Interviewer: The target is the VapC45 PIN like domain-containing protein from Acetobacteraceae, with this sequence: MRFVFDENHPPILARVVAPLGELDGHNVTSVRDLGIAGMKDVELFGVLVDDTVRTVLLTTDKAMSRRQHEVAAIRDTGAIVVVGCKGWNQQGDVIERARHLVWWWPMMVQCAGNADRGSFLELPWSSKVAMLKRWRA

The starting binder, a nanobody numbered sequentially along its chain, is: QVQLQESGGGLVQPGGSLRLSCAASGTTISNKLLGWYRQAPGKERELVASIGSRNYLYYAESVEGRFTISRDNVKNTLYLQMNSLKPEDTAMYYCRDVLANSWGQGTQVTVSS

Structure prediction before any mutation:
């Protein structure tokens, strides 16, 4: 799979988990590192969807809440979206968020790999790893 | 090996048009995320337009409505049709296979009276 962190996540988060993704043949990057930052979300999700490689976009609840009127259009692109829970950027500093991401990484990959096209999954702020639930605004 | 070669740049008056071409060799461009970037003197390289594997389009706000990206899978060529050119469009233009991080050498576009 290809995992792409949007502008709502610092690029260092993608770089931290990229070596873990490579162990299982996954590519992990960010829109900033790809040089495509500044796209609107519908365009971003649309250009990133690939029929040959399952593409997963990582964003935040706050970002999705700001564009809730676009959720149906984003879903229609067929992208799989992992949404950091409400208050994601307030839960900890970048190091704590990186640790949390590493801790959840295997479960997130499993859930994203089995998700239907256009699925929105929530990544919670919890120390107990479980299957990701459907994201709800 | 995989190579991207831009052409079609030149000197044009404001309001004029140019069509840039990016010929690919060593790979096919169908189903790829491709982009046109530009770099003006003293500025960072910026994304101008892109086309996704499903032909989903993106344009930078500064060029929307004036530029059109397209690809011809038979000729294995990416295009940028540039209309209503302005002096601020003056830059070196590059094509890129975004996910492969492969760049062409660039073609100069100069918009001047």
């Amino acid at each position: 799979m290809r995992f792409v962190f949007d502008e709502n996540h610092p690029p260092i988060l993608a770089r931290v988990v990229a070596p873990l993704g490579e162990l299982d043949g996954h590519n992990v990057t960010s829109v900033r590192d790809l040089g495509i930052a500044g796209m609107k979300d519908v365009e971003l999700f649309g250009v990133l969807v690939d029929d040959t490689v399952r593409t997963v976009l990582l964003t935040t609840d706050k970002a999705m809440s700001r564009r809730q009127h676009e959720v149906a259009a984003i879903r229609d692109t067929g992208a799989i979206v992992v949404v950091g829970c409400k208050g994601w950027n307030q839960q900890g500093d970048v190091i704590e968020r990186a640790r949390h991401l590493v801790w959840w990484w295997p479960m997130m990959v499993q859930c994203a790999g089995n998700a239907d096209r256009g699925s929105f999954l929530e990544l919670p702020w919890s120390s107990k790893v479980a299957m990701l639930k459907r994201w709800r605004a | 090996q995989v190579q991207l070669q831009e052409s079609g740049g030149g000197l044009v008056q404001p309001g004029g048009s140019l069509r840039l071409s990016c010929a690919a060799s060593g790979t096919t461009i169908s189903n790829k995320l491709l982009g046109w970037y530009r770099q003006a003197p003293g500025k960072e390289r910026e994304l101008v337009a892109s086309i996704g594997s499903r032909n989903y389009l993106y344009y930078a706000e500064s060029v929307e409505g004036r530029f059109t990206i397209s690809r011809d899978n038979v000729k294995n060529t990416l295009y940028l049709q540039m209309n209503s050119l302005k002096p601020e469009d003056t830059a070196m233009y590059y094509c890129r296979d975004v996910l492969a991080n492969s760049w062409g050498q660039g073609t100069q576009v100069t918009v001047s009276s």

Designer: All the structures and effects on binding here are computer predictions, not laboratory measurements.

Interviewer: Do the binder substitutions G52N, L57G and Y58T, all in CDR2, favour binding or disfavour it?

Designer: They are predicted to disfavour it heavily. In the starting design, Y58 rests against the target's M39 and E43, while G52 and L57 only graze the target. Threonine cannot reach as far as tyrosine, which may matter, but this candidate has no reliable bound structure and the three changes cannot be separated.

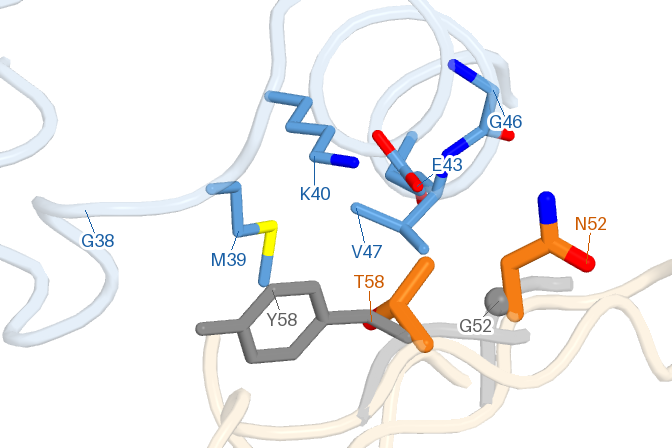
Y58T and G52N, overlaid on the earlier pose near the target's M39, E43 and V47, with old side chains gray, new ones orange and target residues blue. Each close-up shows one of several predicted models, with close polar atoms joined by dashes; the description keeps to bonds found in a majority of the models.

Interviewer: If we make L33F, Y56F and L99V, do we lose affinity?

Designer: Yes, predicted affinity falls steeply. These substitutions alter a contact in each binding loop: L33 in CDR1 meets the target's V47, Y56 in CDR2 its G46 and V47, and L99 in CDR3 its R2 and L34. All three replacements are hydrophobic, so shape may be the issue, though their placement is uncertain.

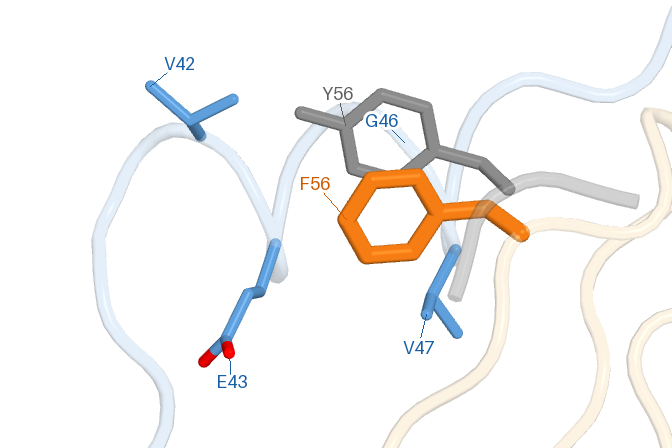
Y56F beside the target's E43, G46 and V47.

Interviewer: With G52A, R54K and R96T, is binding tightened or loosened?

Designer: Greatly loosened, by the look of the prediction. The binder's R54 forms a salt bridge with the target's D51, and R96 in CDR3 hydrogen-bonds to the backbone of the target's L34. Lysine keeps the charge at 54, whereas threonine at 96 is probably too short for that bond. Without a dependable pose, I cannot single out a cause.

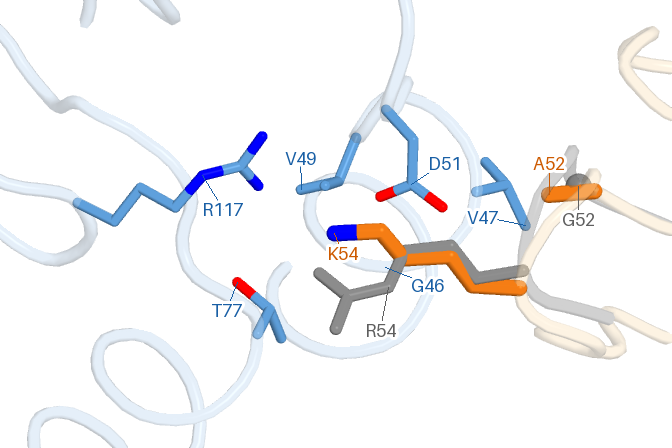
R54K and G52A, overlaid on the earlier pose near the target's V47, V49 and D51.

Interviewer: If we swap in S53G, Y56R and L57A, does the binder hold on any differently?

Designer: Yes, it is expected to lose hold. Glycine removes the hydroxyl of S53, a residue that hydrogen-bonds to the backbone of the target's V49. Arginine puts a charge where Y56 covers the target's nonpolar G46 and V47. Either could cost something, but the new contacts are unresolved.

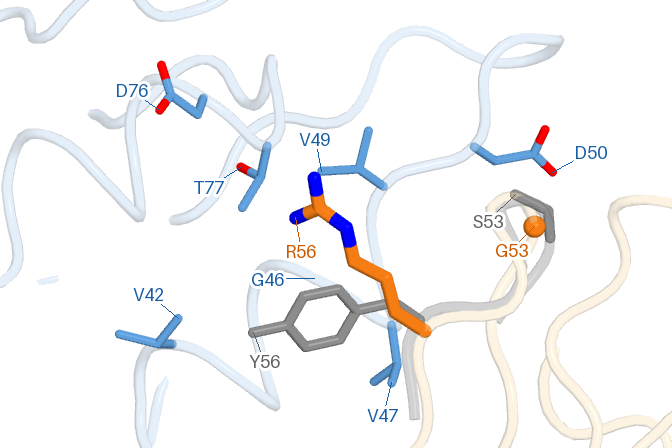
Y56R and S53G near the target's G46, V47 and V49.

Interviewer: Does L99T give the target a stronger partner than the running best?

Designer: No, a much weaker one is predicted, with no convincing bound arrangement. The binder's leucine lies against the target's R2 and L34. Threonine is shorter and more polar, so I infer that this site needs more nonpolar surface than it offers.

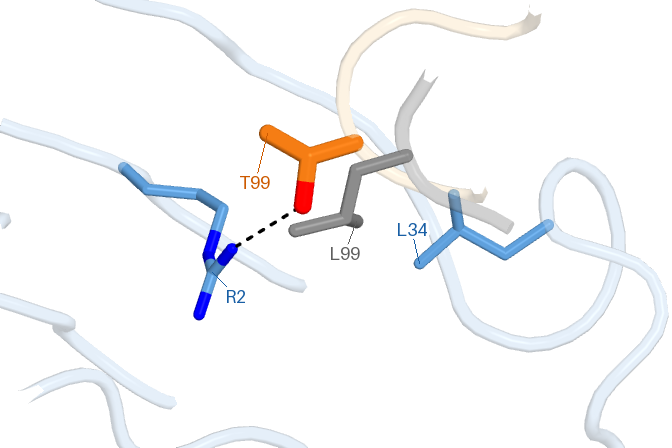
L99T beside the target's R2 and L34.

Interviewer: Does combining L33W, R54N and Y56F favour binding or disfavour it?

Designer: It disfavours it in the prediction. Tryptophan adds considerable bulk where L33 meets the target's V47, asparagine gives up the salt bridge to its D51, and phenylalanine drops a hydroxyl. The candidate does not settle clearly on the target, so the responsible substitution is unknown.

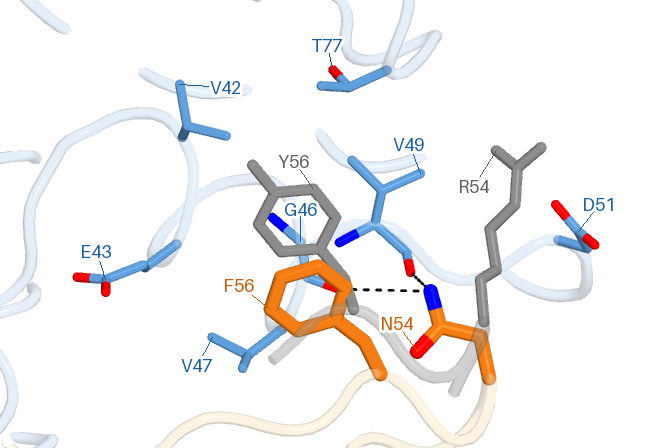
Y56F and R54N near the target's G46, V47, V49 and D51.

Interviewer: Do we lose affinity with L33F, R54W and L57M?

Designer: Yes, computed affinity drops sharply. Large rings replace both the leucine against the target's V47 and the arginine against its V49 and D51, while methionine alters a marginal contact. Crowding is possible, but there is no trustworthy structure to show it.

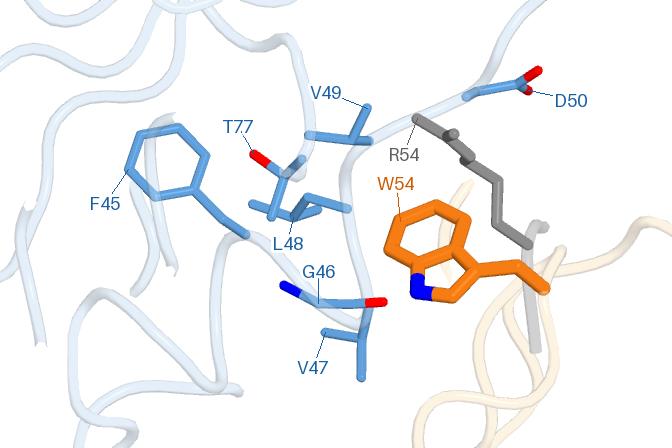
R54W near the target's G46, V49 and D50.

Interviewer: Does G52R alone tighten or loosen binding?

Designer: It loosens it, going by the prediction. The binder's G52 sits just within reach of the target's V47. Arginine's position is uncertain, but a long, charged side chain plausibly fits badly so close to a hydrophobic helix residue.

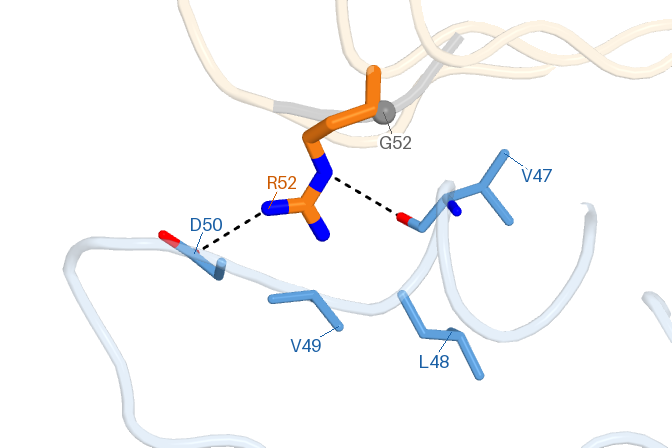
G52R near the target's V47, L48, V49 and D50.

Interviewer: Does the L33Y variant hold onto the target any differently?

Designer: Not really; the predicted hold is about the same. Leucine touches the target's V47, and tyrosine extends to I36 and L48 as well. A ring can evidently fit here, but the wider contact brings no clear gain, so the starting design remains the running best.

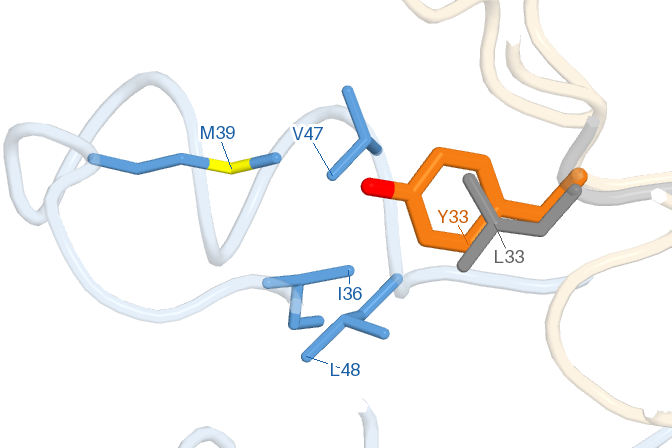
L33Y among the target's I36, V47 and L48.

Interviewer: Would R54V make a stronger partner than the running best?

Designer: No, a roughly equivalent one is predicted, and it is not kept. Valine retains contact with the target's V49 but loses the salt bridge to D51 and a hydrogen bond to the T77 backbone. It also removes a positive charge near the target's R117. That relief may offset the losses, or the salt bridge may simply contribute little.

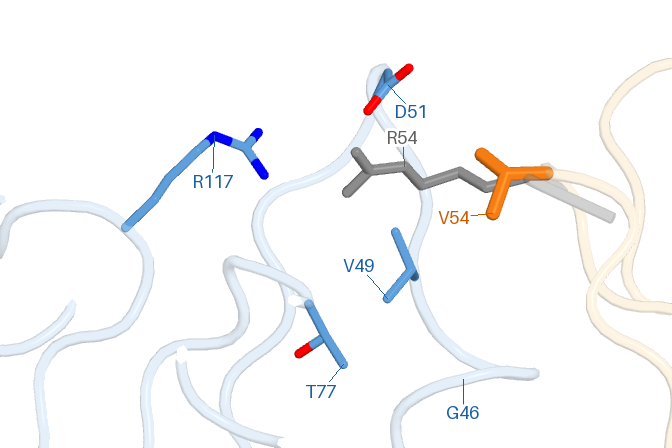
R54V near the target's V49, D51, T77 and R117.

Interviewer: Is binding favoured or disfavoured by Y58L?

Designer: Strongly disfavoured, in the prediction. The binder's tyrosine lies across the target's M39 and E43, and with leucine no credible complex emerges. Hydrophobicity alone seems insufficient here; the flat ring, its hydroxyl or both probably matter.

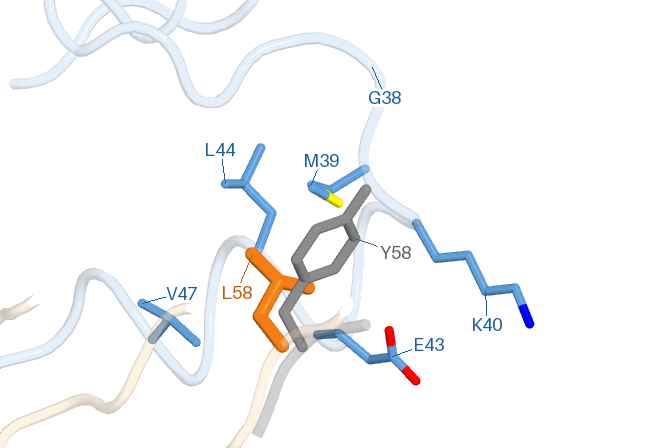
Y58L beside the target's M39 and E43.

Interviewer: If we make L33T, Y56F and Y58F, does affinity fall?

Designer: Yes, predicted affinity falls a long way. Threonine offers the target's V47 less nonpolar surface than leucine, and both binder tyrosines along that helix lose their hydroxyls. With three changes and no firm pose, this does not establish that the Y58 hydroxyl is essential.

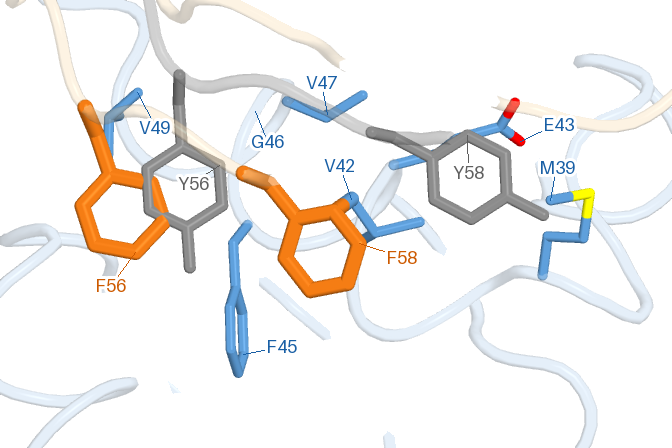
Y56F and Y58F near the target's M39, E43, G46 and V47.

Interviewer: With R54N, Y56F and L99Y, is binding tightened or loosened?

Designer: Tightened, by the look of the prediction, and this candidate becomes the running best. The binder's N54 gives up the salt bridge and only brushes the target's G46, V49 and D51. F56 keeps the target's G46 and V47 and adds E43, while Y99 lays a ring against its R2 and L34. The first two substitutions also appear in the weaker candidate with L33W, so the difference lies in keeping L33, gaining Y99, or both.

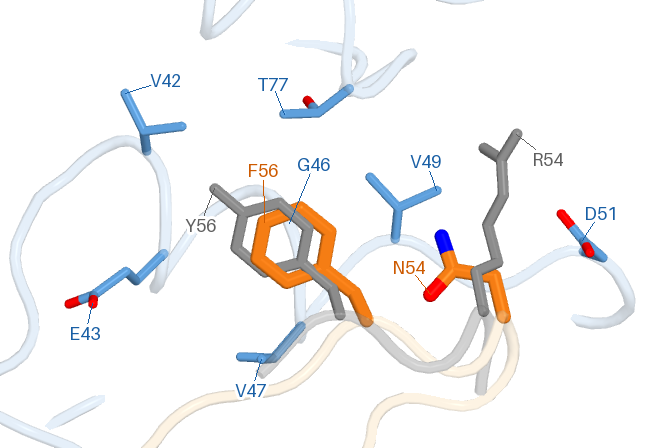
Y56F and R54N near the target's E43, G46, V47, V49 and D51.

Interviewer: If we add G52S, S53A and V98I to that design, does it hold on any differently?

Designer: Yes, it is expected to hold on better, and all three carry forward. S52 now sits against the target's V47, which glycine hardly reached. A53 loses the hydrogen bond to the target's V49 backbone but stays against D50. In CDR3, I98 meets the target's L34 and I36 as valine did, with a slightly larger side chain. The binder's N54 also gains a hydrogen bond to the target's D51 backbone. A snugger fit may explain the gain, though no substitution earns the credit alone.

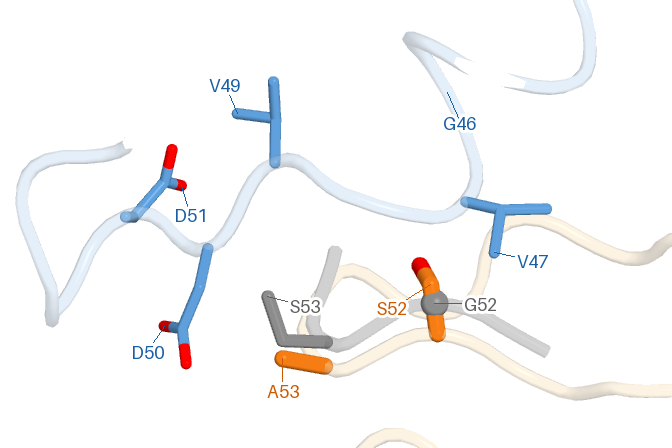
S53A and G52S near the target's V47, V49, D50 and D51.

Interviewer: Do S50F, N54G and Y99I give the target a stronger partner than the running best?

Designer: No, a far weaker one is predicted. Phenylalanine adds bulk where the binder's S50 skims the target's V47. Glycine removes the side chain of N54, which hydrogen-bonds to the target's D51. Isoleucine replaces Y99, which contacts the target's R2 and L34 and bonds to its L48 backbone. Any of these could hurt, and the bound structure is too uncertain to say which.

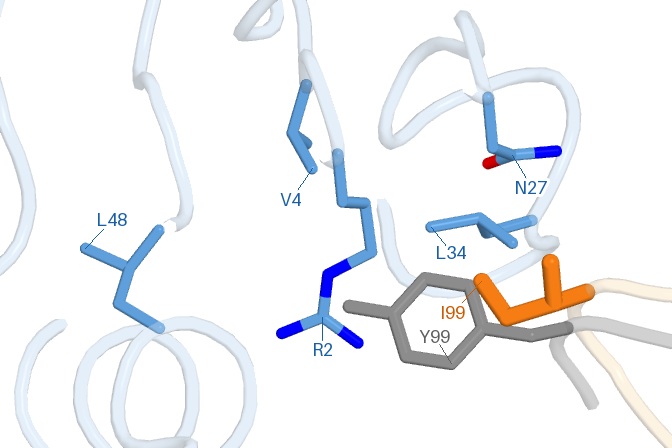
Y99I near the target's R2, L34 and L48.

Interviewer: Do L33R, S52T and Y58W favour binding or disfavour it?

Designer: They are predicted to disfavour it severely. The binder's L33 and S52 both press on the target's V47, and now one is charged and the other branched. Tryptophan also enlarges the ring against the target's M39 and E43. A buried charge or crowding could be responsible, but no dependable pose distinguishes them.

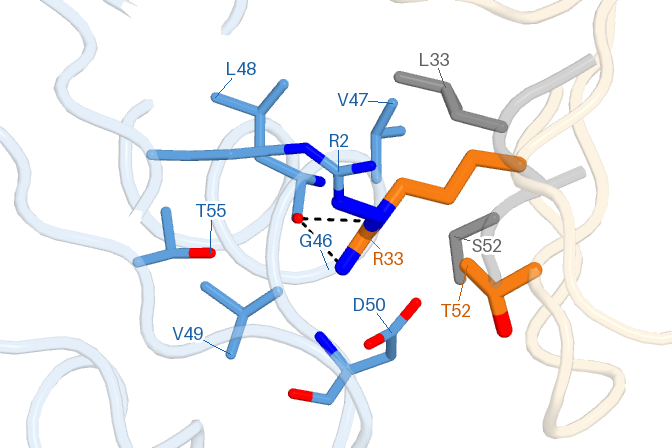
L33R and S52T near the target's V47, L48 and V49.

Interviewer: If we make Y99W, do we lose affinity?

Designer: No, we are predicted to gain it, and the substitution is kept. Tryptophan gives up tyrosine's hydrogen bond to the target's L48 backbone, retains R2 and L34, and reaches V4, N27 and T29 on the target's strands. Covering that broader patch appears to be worth more than the bond, which fits the poor showing of threonine here.

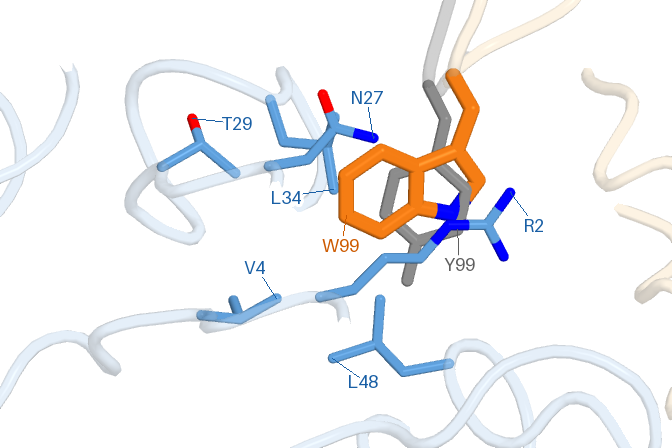
Y99W among the target's R2, V4, N27, T29 and L34.

Interviewer: Which design is best overall?

Designer: The one carrying G52S, S53A, R54N, Y56F, V98I and L99W. Its predicted binding is far better than the starting design's, although the modelled interface is only moderately certain. Its sequence is: QVQLQESGGGLVQPGGSLRLSCAASGTTISNKLLGWYRQAPGKERELVASISANNFLYYAESVEGRFTISRDNVKNTLYLQMNSLKPEDTAMYYCRDIWANSWGQGTQVTVSS

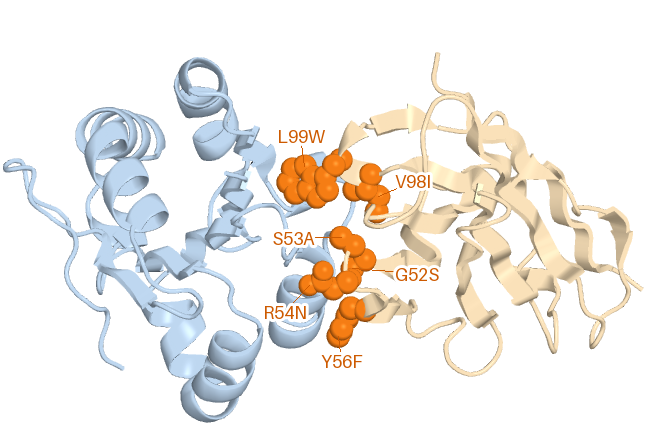
The whole final complex, with the target pale blue, the binder pale orange and side chains that differ from the start as orange spheres.

Interviewer: What does this target want from a binder?

Designer: The predictions favour broad, mostly uncharged packing. The clearest preference is a large aromatic at binder position 99, with tryptophan covering the target's strands and L34. Beside it, the hydrophobic I98 meets the target's L34 and I36. The binder's R96 and framework Y37 hydrogen-bond to the target's backbone at L34 and G35 respectively, though neither is varied alone.

Along the target's helix from E43 to V47, the favoured design has phenylalanine at binder position 56, tyrosine at 58, leucine at 33 and a small serine at 52. Tyrosine is also tolerated at 33. By the target's D50 and D51, alanine at 53 and a hydrogen-bonding asparagine at 54 serve, and the salt bridge appears dispensable.

The single substitutions argue against threonine at 99, leucine at 58 and arginine at 52. More tentatively, the combinations argue against short branched residues at 99, any replacement of Y58, and further charges beside the target's V47.